# Nanobody edits against a DUF393 domain-containing protein

A strand glutamate, able to hydrogen-bond with both backbone and side chains of a binder, marks this site on the DUF393 domain-containing protein from Actinomycetes. All structures and binding outcomes here are computed, not measured.

Target sequence: MRGTLLFDGRCGFCTRSRDLLARVDRHHRVETVPYQHPGTPDRYGLTEQQLARAVWWIDEAGTPRASAAEAANYALSAALGTTLPLRFYRLPGIRWLQEALYRWVSNNRQRLPGTTPWCEREPGTCG

Starting nanobody: EVQLVESGGGLVQAGGSLRLSCVASGIILDSKLMAWYRQPPGNERDWVATIISGRTYYADSVKGRFTVSRDNAKNTLYLQMNSLEPEDTATYYCWDNRNEIWGQGTLVTVSS

Numbering runs sequentially along each chain, not by an antibody scheme. In the starting design, target Glu31 hydrogen-bonds to the binder's CDR1 backbone and to Asn97 in CDR3. CDR3 also reaches target His28 and Trp118, while CDR2 meets target His37, Arg43 and Ala61. Each variant is made from the current lead, the best design so far.

## Thr50→His

The Thr50→His variant is predicted to be a far worse binder than the starting design. Thr50 in CDR2 rests against target His37, and with histidine there, no reliable complex emerges. The larger ring may crowd this spot. Thr50 stays.

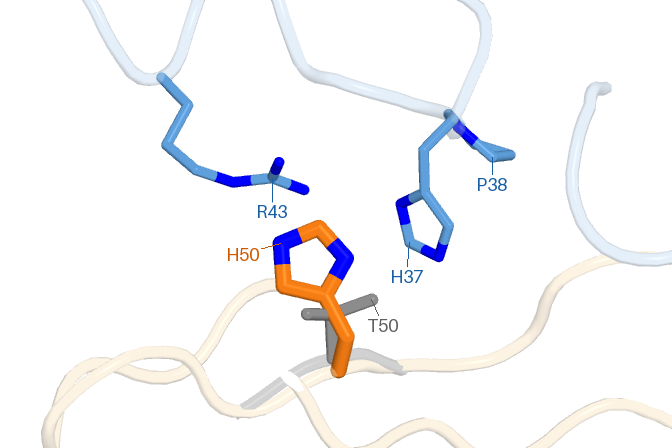
Thr50→His laid onto the earlier pose near target His37, Pro38 and Arg43, with the old side chain gray, the new one orange and target residues blue. The close-ups each come from a single predicted structure, whose polar contacts are dashed; a bond that most other predictions lack is treated as absent in the text.

## Glu100→Arg

Glu100→Arg brings a large predicted gain. In CDR3, Glu100 forms a salt bridge with target Arg18 and touches Trp118. Arginine keeps the Trp118 contact and adds target Glu122, though it sits near the like charges of target Arg18 and Arg121. Binder Asn97 now reaches Trp118 too, and framework Tyr37 shifts from target Gly124 to Thr125. Better packing around Trp118 and acidic Glu122 may outweigh the lost salt bridge. This variant becomes the current lead.

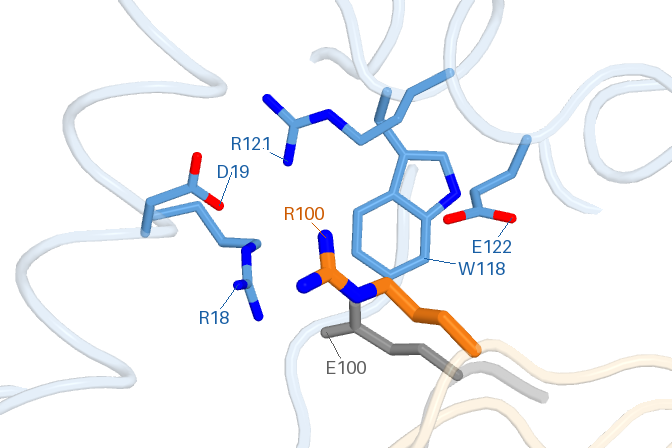
Glu100→Arg beside target Arg18, Trp118, Arg121 and Glu122.

## Leu33→Asp and Tyr57→Val

With Leu33→Asp and Tyr57→Val, predicted binding falls far below the current lead's. Leu33 in CDR1 lies against target Val33 and His37, and Tyr57 in CDR2 against target Arg43. The variant has no dependable pose. Burying a charge or removing the ring could each be responsible, and neither edit is kept.

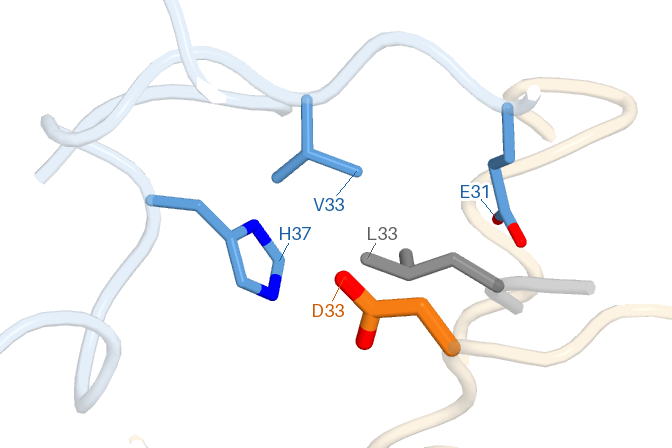
Leu33→Asp beside target Glu31, Val33 and His37.

## Arg55→Lys and Arg100→Trp

Modelled binding with Arg55→Lys and Arg100→Trp trails the current lead's by a wide margin. Arg55 in CDR2 only grazes the target's Glu60–Gly62 loop, while Arg100 contacts target Trp118 and Glu122. The variant cannot be placed reliably, so the cause is unresolved. Both arginines stay.

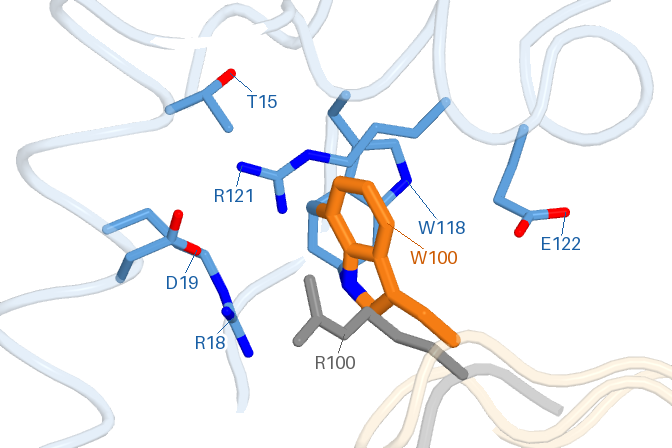
Arg100→Trp beside target Arg18, Trp118, Arg121 and Glu122.

## Arg98→Ser

The Arg98→Ser variant is expected to bind about as well as the current lead. Arg98 in CDR3 leans on target His28 and hydrogen-bonds to it, whereas serine bonds to target Glu31. One polar contact may compensate for the other. The lead keeps Arg98.

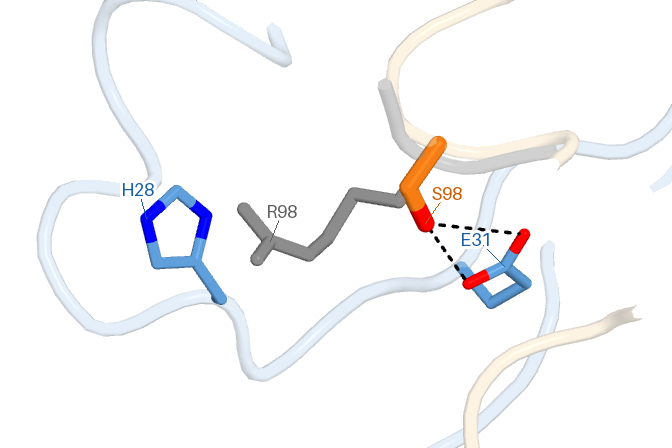
Arg98→Ser with target His28 and Glu31.

## Thr50→His and Trp95→Lys

Thr50→His with Trp95→Lys gives a large predicted loss. In the current lead, Thr50 hydrogen-bonds to target His37, and Trp95 in CDR3 covers target Glu122 and Thr125. No convincing complex forms after the edits, and both are dropped. His50 is damaging alone in the starting design, so the lysine's share is unknown.

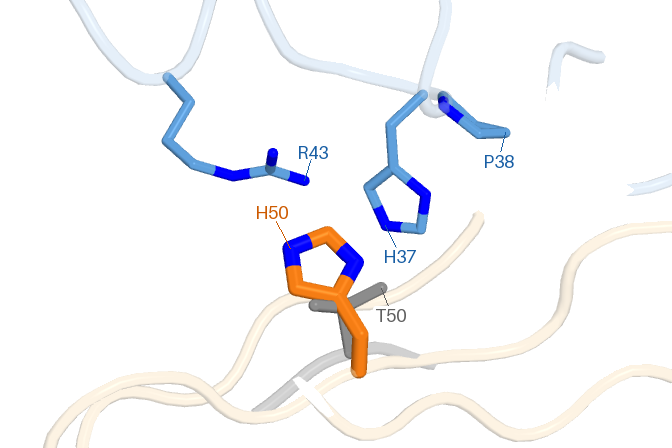
Thr50→His laid onto the earlier pose, with target His37, Pro38 and Arg43.

## Lys32→Asp and Asn97→Trp

Lys32→Asp and Asn97→Trp send computed binding sharply down. Asp32 in CDR1 retains the backbone bond to target Glu31 and gains a salt bridge with target Arg2, but puts negative charge beside that glutamate. Trp97 spreads over target Pro34, His37, Trp118 and Thr125, giving up asparagine's hydrogen bonds to target Glu31 and the Thr32 backbone. The new contacts apparently cannot offset the lost bonds, the repulsion, or both. Neither edit is kept.

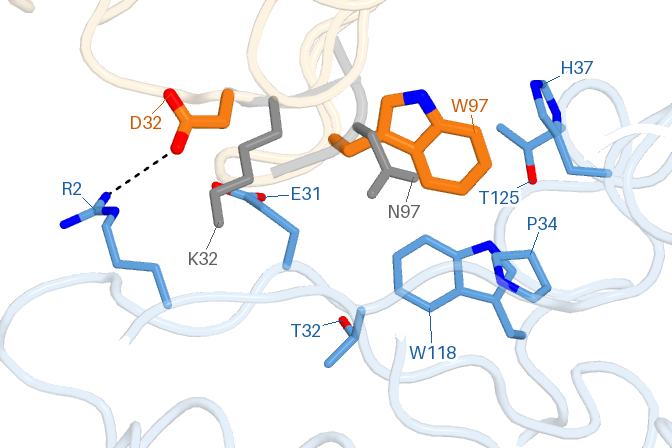
Lys32→Asp and Asn97→Trp among target Arg2, Glu31, Thr32, Pro34 and Trp118.

## Arg55→Tyr and Tyr57→Arg

Predicted binding with Arg55→Tyr and Tyr57→Arg lags far behind the current lead's. Arg55 skims the target loop around Ala61 and Tyr57 rests on target Arg43, but the variant's placement is uncertain. An arginine facing Arg43 may be repelled, although this pair cannot isolate that effect. The lead is unchanged.

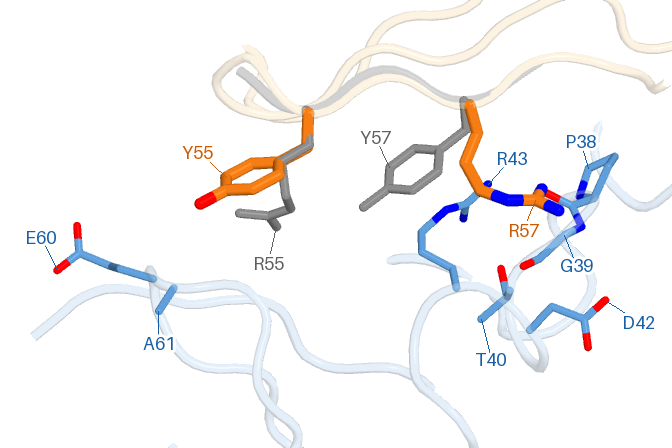
Arg55→Tyr and Tyr57→Arg laid onto the earlier pose near target Arg43, Glu60 and Ala61.

## Leu33→Phe and Ile52→Phe

The variant with Leu33→Phe and Ile52→Phe is modelled as a much poorer binder than the current lead. Leu33 fits against target Val33 and His37, while Ile52 in CDR2 brushes target Thr4 and Tyr44. No trustworthy pose results, perhaps because two rings overfill the space. Both edits are dropped.

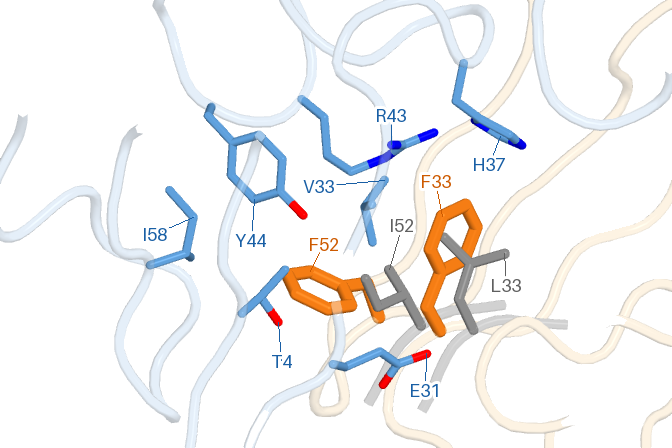
Leu33→Phe and Ile52→Phe near target Thr4, Val33, His37 and Tyr44.

## Tyr57→Gly and Arg100→Tyr

For Tyr57→Gly with Arg100→Tyr, the computed verdict is a loss. Glycine gives up the contact with target Arg43. Tyr100 hydrogen-bonds to target Arg18 and still touches Trp118, but no longer Glu122. Binder Tyr37 returns to target Gly124, and binder Asn97 leaves Trp118. Lost packing at either edited position could explain the result, and neither edit is kept.

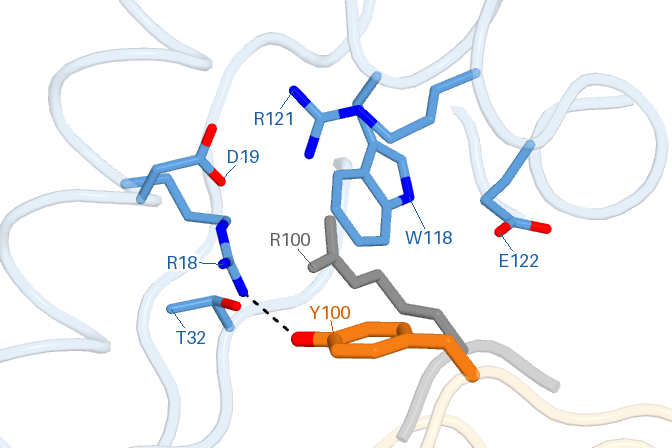
Arg100→Tyr beside target Arg18, Trp118 and Glu122.

## Asp30→Arg and Ser31→Leu

With Asp30→Arg and Ser31→Leu, predicted binding rises above the current lead's. In CDR1, Asp30 grazes target His28 and Ser31 hydrogen-bonds to target Glu31, yet neither replacement holds a consistent contact. Elsewhere, binder Arg55 bonds to the target Ala61 backbone, and binder Arg98 trades its hydrogen bond with His28 for a salt bridge with Glu31. The benefit may be indirect and cannot be assigned to one edit. Both carry forward.

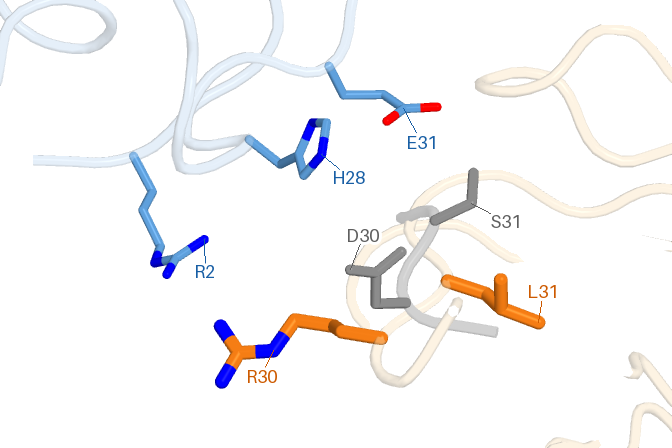
Asp30→Arg and Ser31→Leu near target Arg2, His28 and Glu31.

## Arg30→Val and Tyr57→Asn

Expected binding with Arg30→Val and Tyr57→Asn falls far short of the current lead's, and no reliable pose emerges. Arg30 has no stable target partner, whereas Tyr57 lies on target Arg43, making loss of the ring the likelier cause. Neither edit is kept.

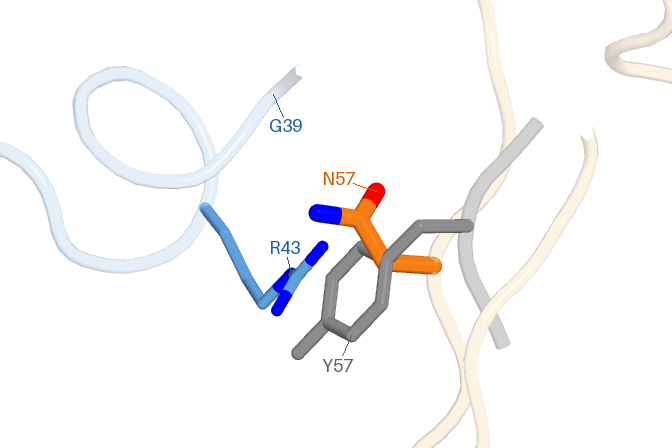
Tyr57→Asn beside target Gly39 and Arg43.

## Tyr57→Arg

The Tyr57→Arg variant is predicted to bind far worse than the current lead and cannot be placed with confidence. This single edit isolates the position. Tyrosine offers target Arg43 a flat, uncharged surface, and losing it is a plausible cost shared with valine, glycine and asparagine. Arginine may add repulsion. Tyr57 stays.

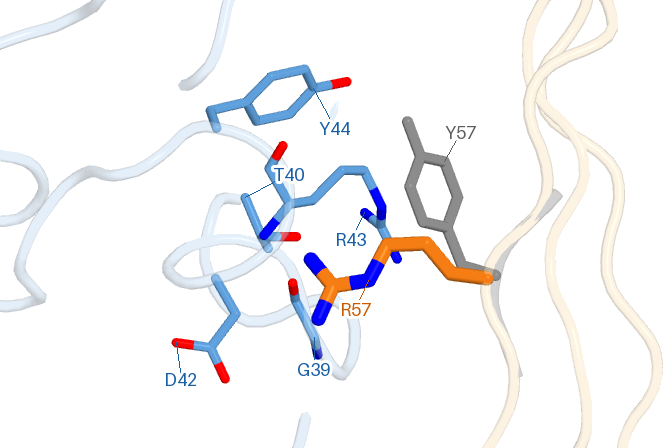
Tyr57→Arg laid onto the earlier pose near target Asp42, Arg43 and Tyr44.

## Lys32→Asn and Ser53→Asn

Lys32→Asn with Ser53→Asn yields a predicted gain. Lys32 contacts target Glu31 but sits near positively charged target Arg2. Neutral Asn32 removes that pairing and only brushes Glu31. In CDR2, Asn53 turns serine's faint contact with target Glu60 into a hydrogen bond to its backbone. Binder Leu31 also settles against target Gly3, Arg29 and Val30. Any of these changes may contribute, and both edits join the current lead.

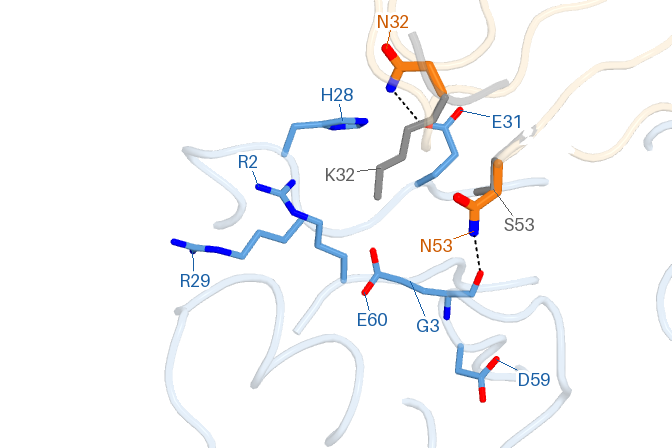
Lys32→Asn and Ser53→Asn with target Arg2, Glu31 and Glu60.

## Arg55→Lys and Tyr57→Arg

Arg55→Lys and Tyr57→Arg take modelled binding steeply down. In the current lead, Arg55 bonds to the target Ala61 backbone and Tyr57 meets target Arg43. The variant has no credible pose and is dropped. Arg57 alone causes a large loss, so this says little about lysine.

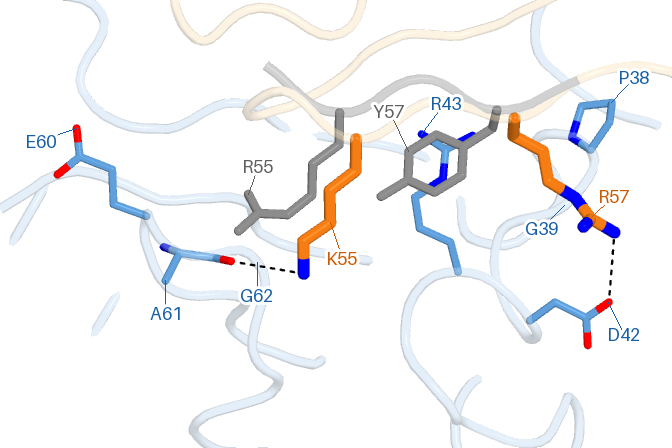
Arg55→Lys and Tyr57→Arg near target Arg43, Glu60 and Ala61.

## Arg55→Asp and Trp95→Tyr

Computed binding with Arg55→Asp and Trp95→Tyr trails the current lead's. Asp55 loses hold of target Ala61, and Tyr95 retains target Thr125 but not Glu122. Framework Trp102 gains a hydrogen bond to Glu122, while binder Leu31 moves from target Gly3, Arg29 and Val30 to Arg2. Shorter reach at either edited position may be the cost. Neither edit is kept.

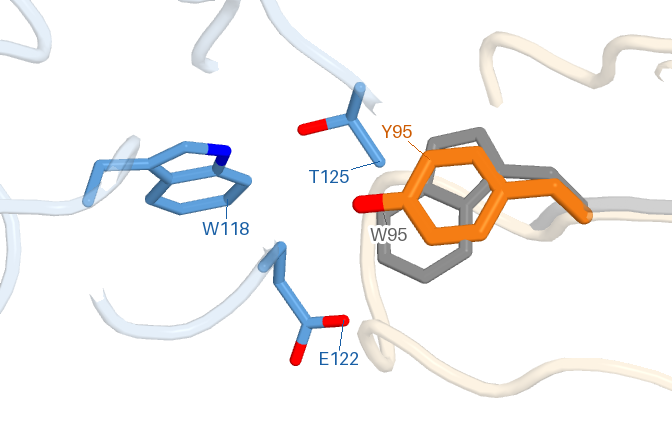
Trp95→Tyr beside target Trp118, Glu122 and Thr125.

## Ile52→Val and Trp95→Phe

The variant with Ile52→Val and Trp95→Phe is predicted to be a far weaker binder than the current lead. Ile52 lightly touches target Thr4, Glu31, Val33 and Tyr44, and Trp95 spans target Glu122 and Thr125. Smaller side chains may leave gaps, but there is no reliable pose to confirm this. Both edits are dropped.

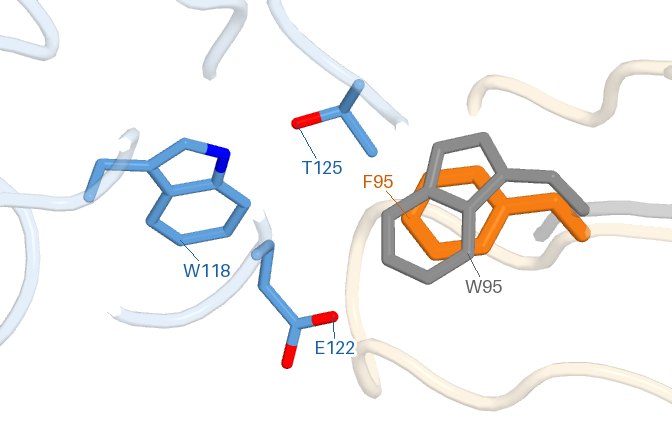
Trp95→Phe beside target Trp118, Glu122 and Thr125.

## Asp30→Arg, Ser31→Leu, Lys32→Asn, Ser53→Asn and Glu100→Arg together

The best design overall carries these five edits. Its interface is modelled with confidence, and its predicted binding is far better than the starting nanobody's.

Final sequence: EVQLVESGGGLVQAGGSLRLSCVASGIILRLNLMAWYRQPPGNERDWVATIINGRTYYADSVKGRFTVSRDNAKNTLYLQMNSLEPEDTATYYCWDNRNRIWGQGTLVTVSS

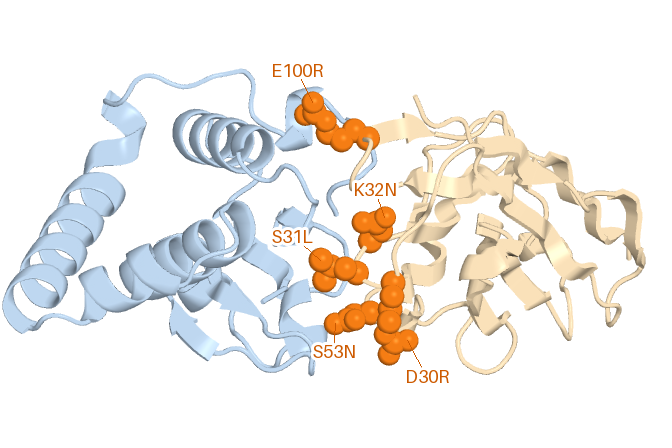
The whole final complex, with the target pale blue, the binder pale orange and side chains that differ from the start as orange spheres.

## What this target wants from a binder

The predictions most clearly favor arginine over glutamate at binder position 100, against target Trp118 and Glu122, along with tyrosine at 57 against target Arg43 and a compact threonine at 50 beside target His37. Single edits support all three.

Paired edits suggest further preferences: leucine at binder position 33 against target Val33, tryptophan at 95 across target Glu122 and Thr125, and hydrogen-bonding asparagine at 97 for target Glu31 and Thr32. Binder Arg30 with Leu31, and Asn32 with Asn53, are favored as pairs. Position 98 accepts arginine or serine.

The predictions disfavor histidine at binder position 50 and every tested variant lacking Tyr57. With less certainty, they also argue against charge at 33, added bulk at 33 and 52, smaller side chains at 95, and an acid at 32 combined with a bulky ring at 97.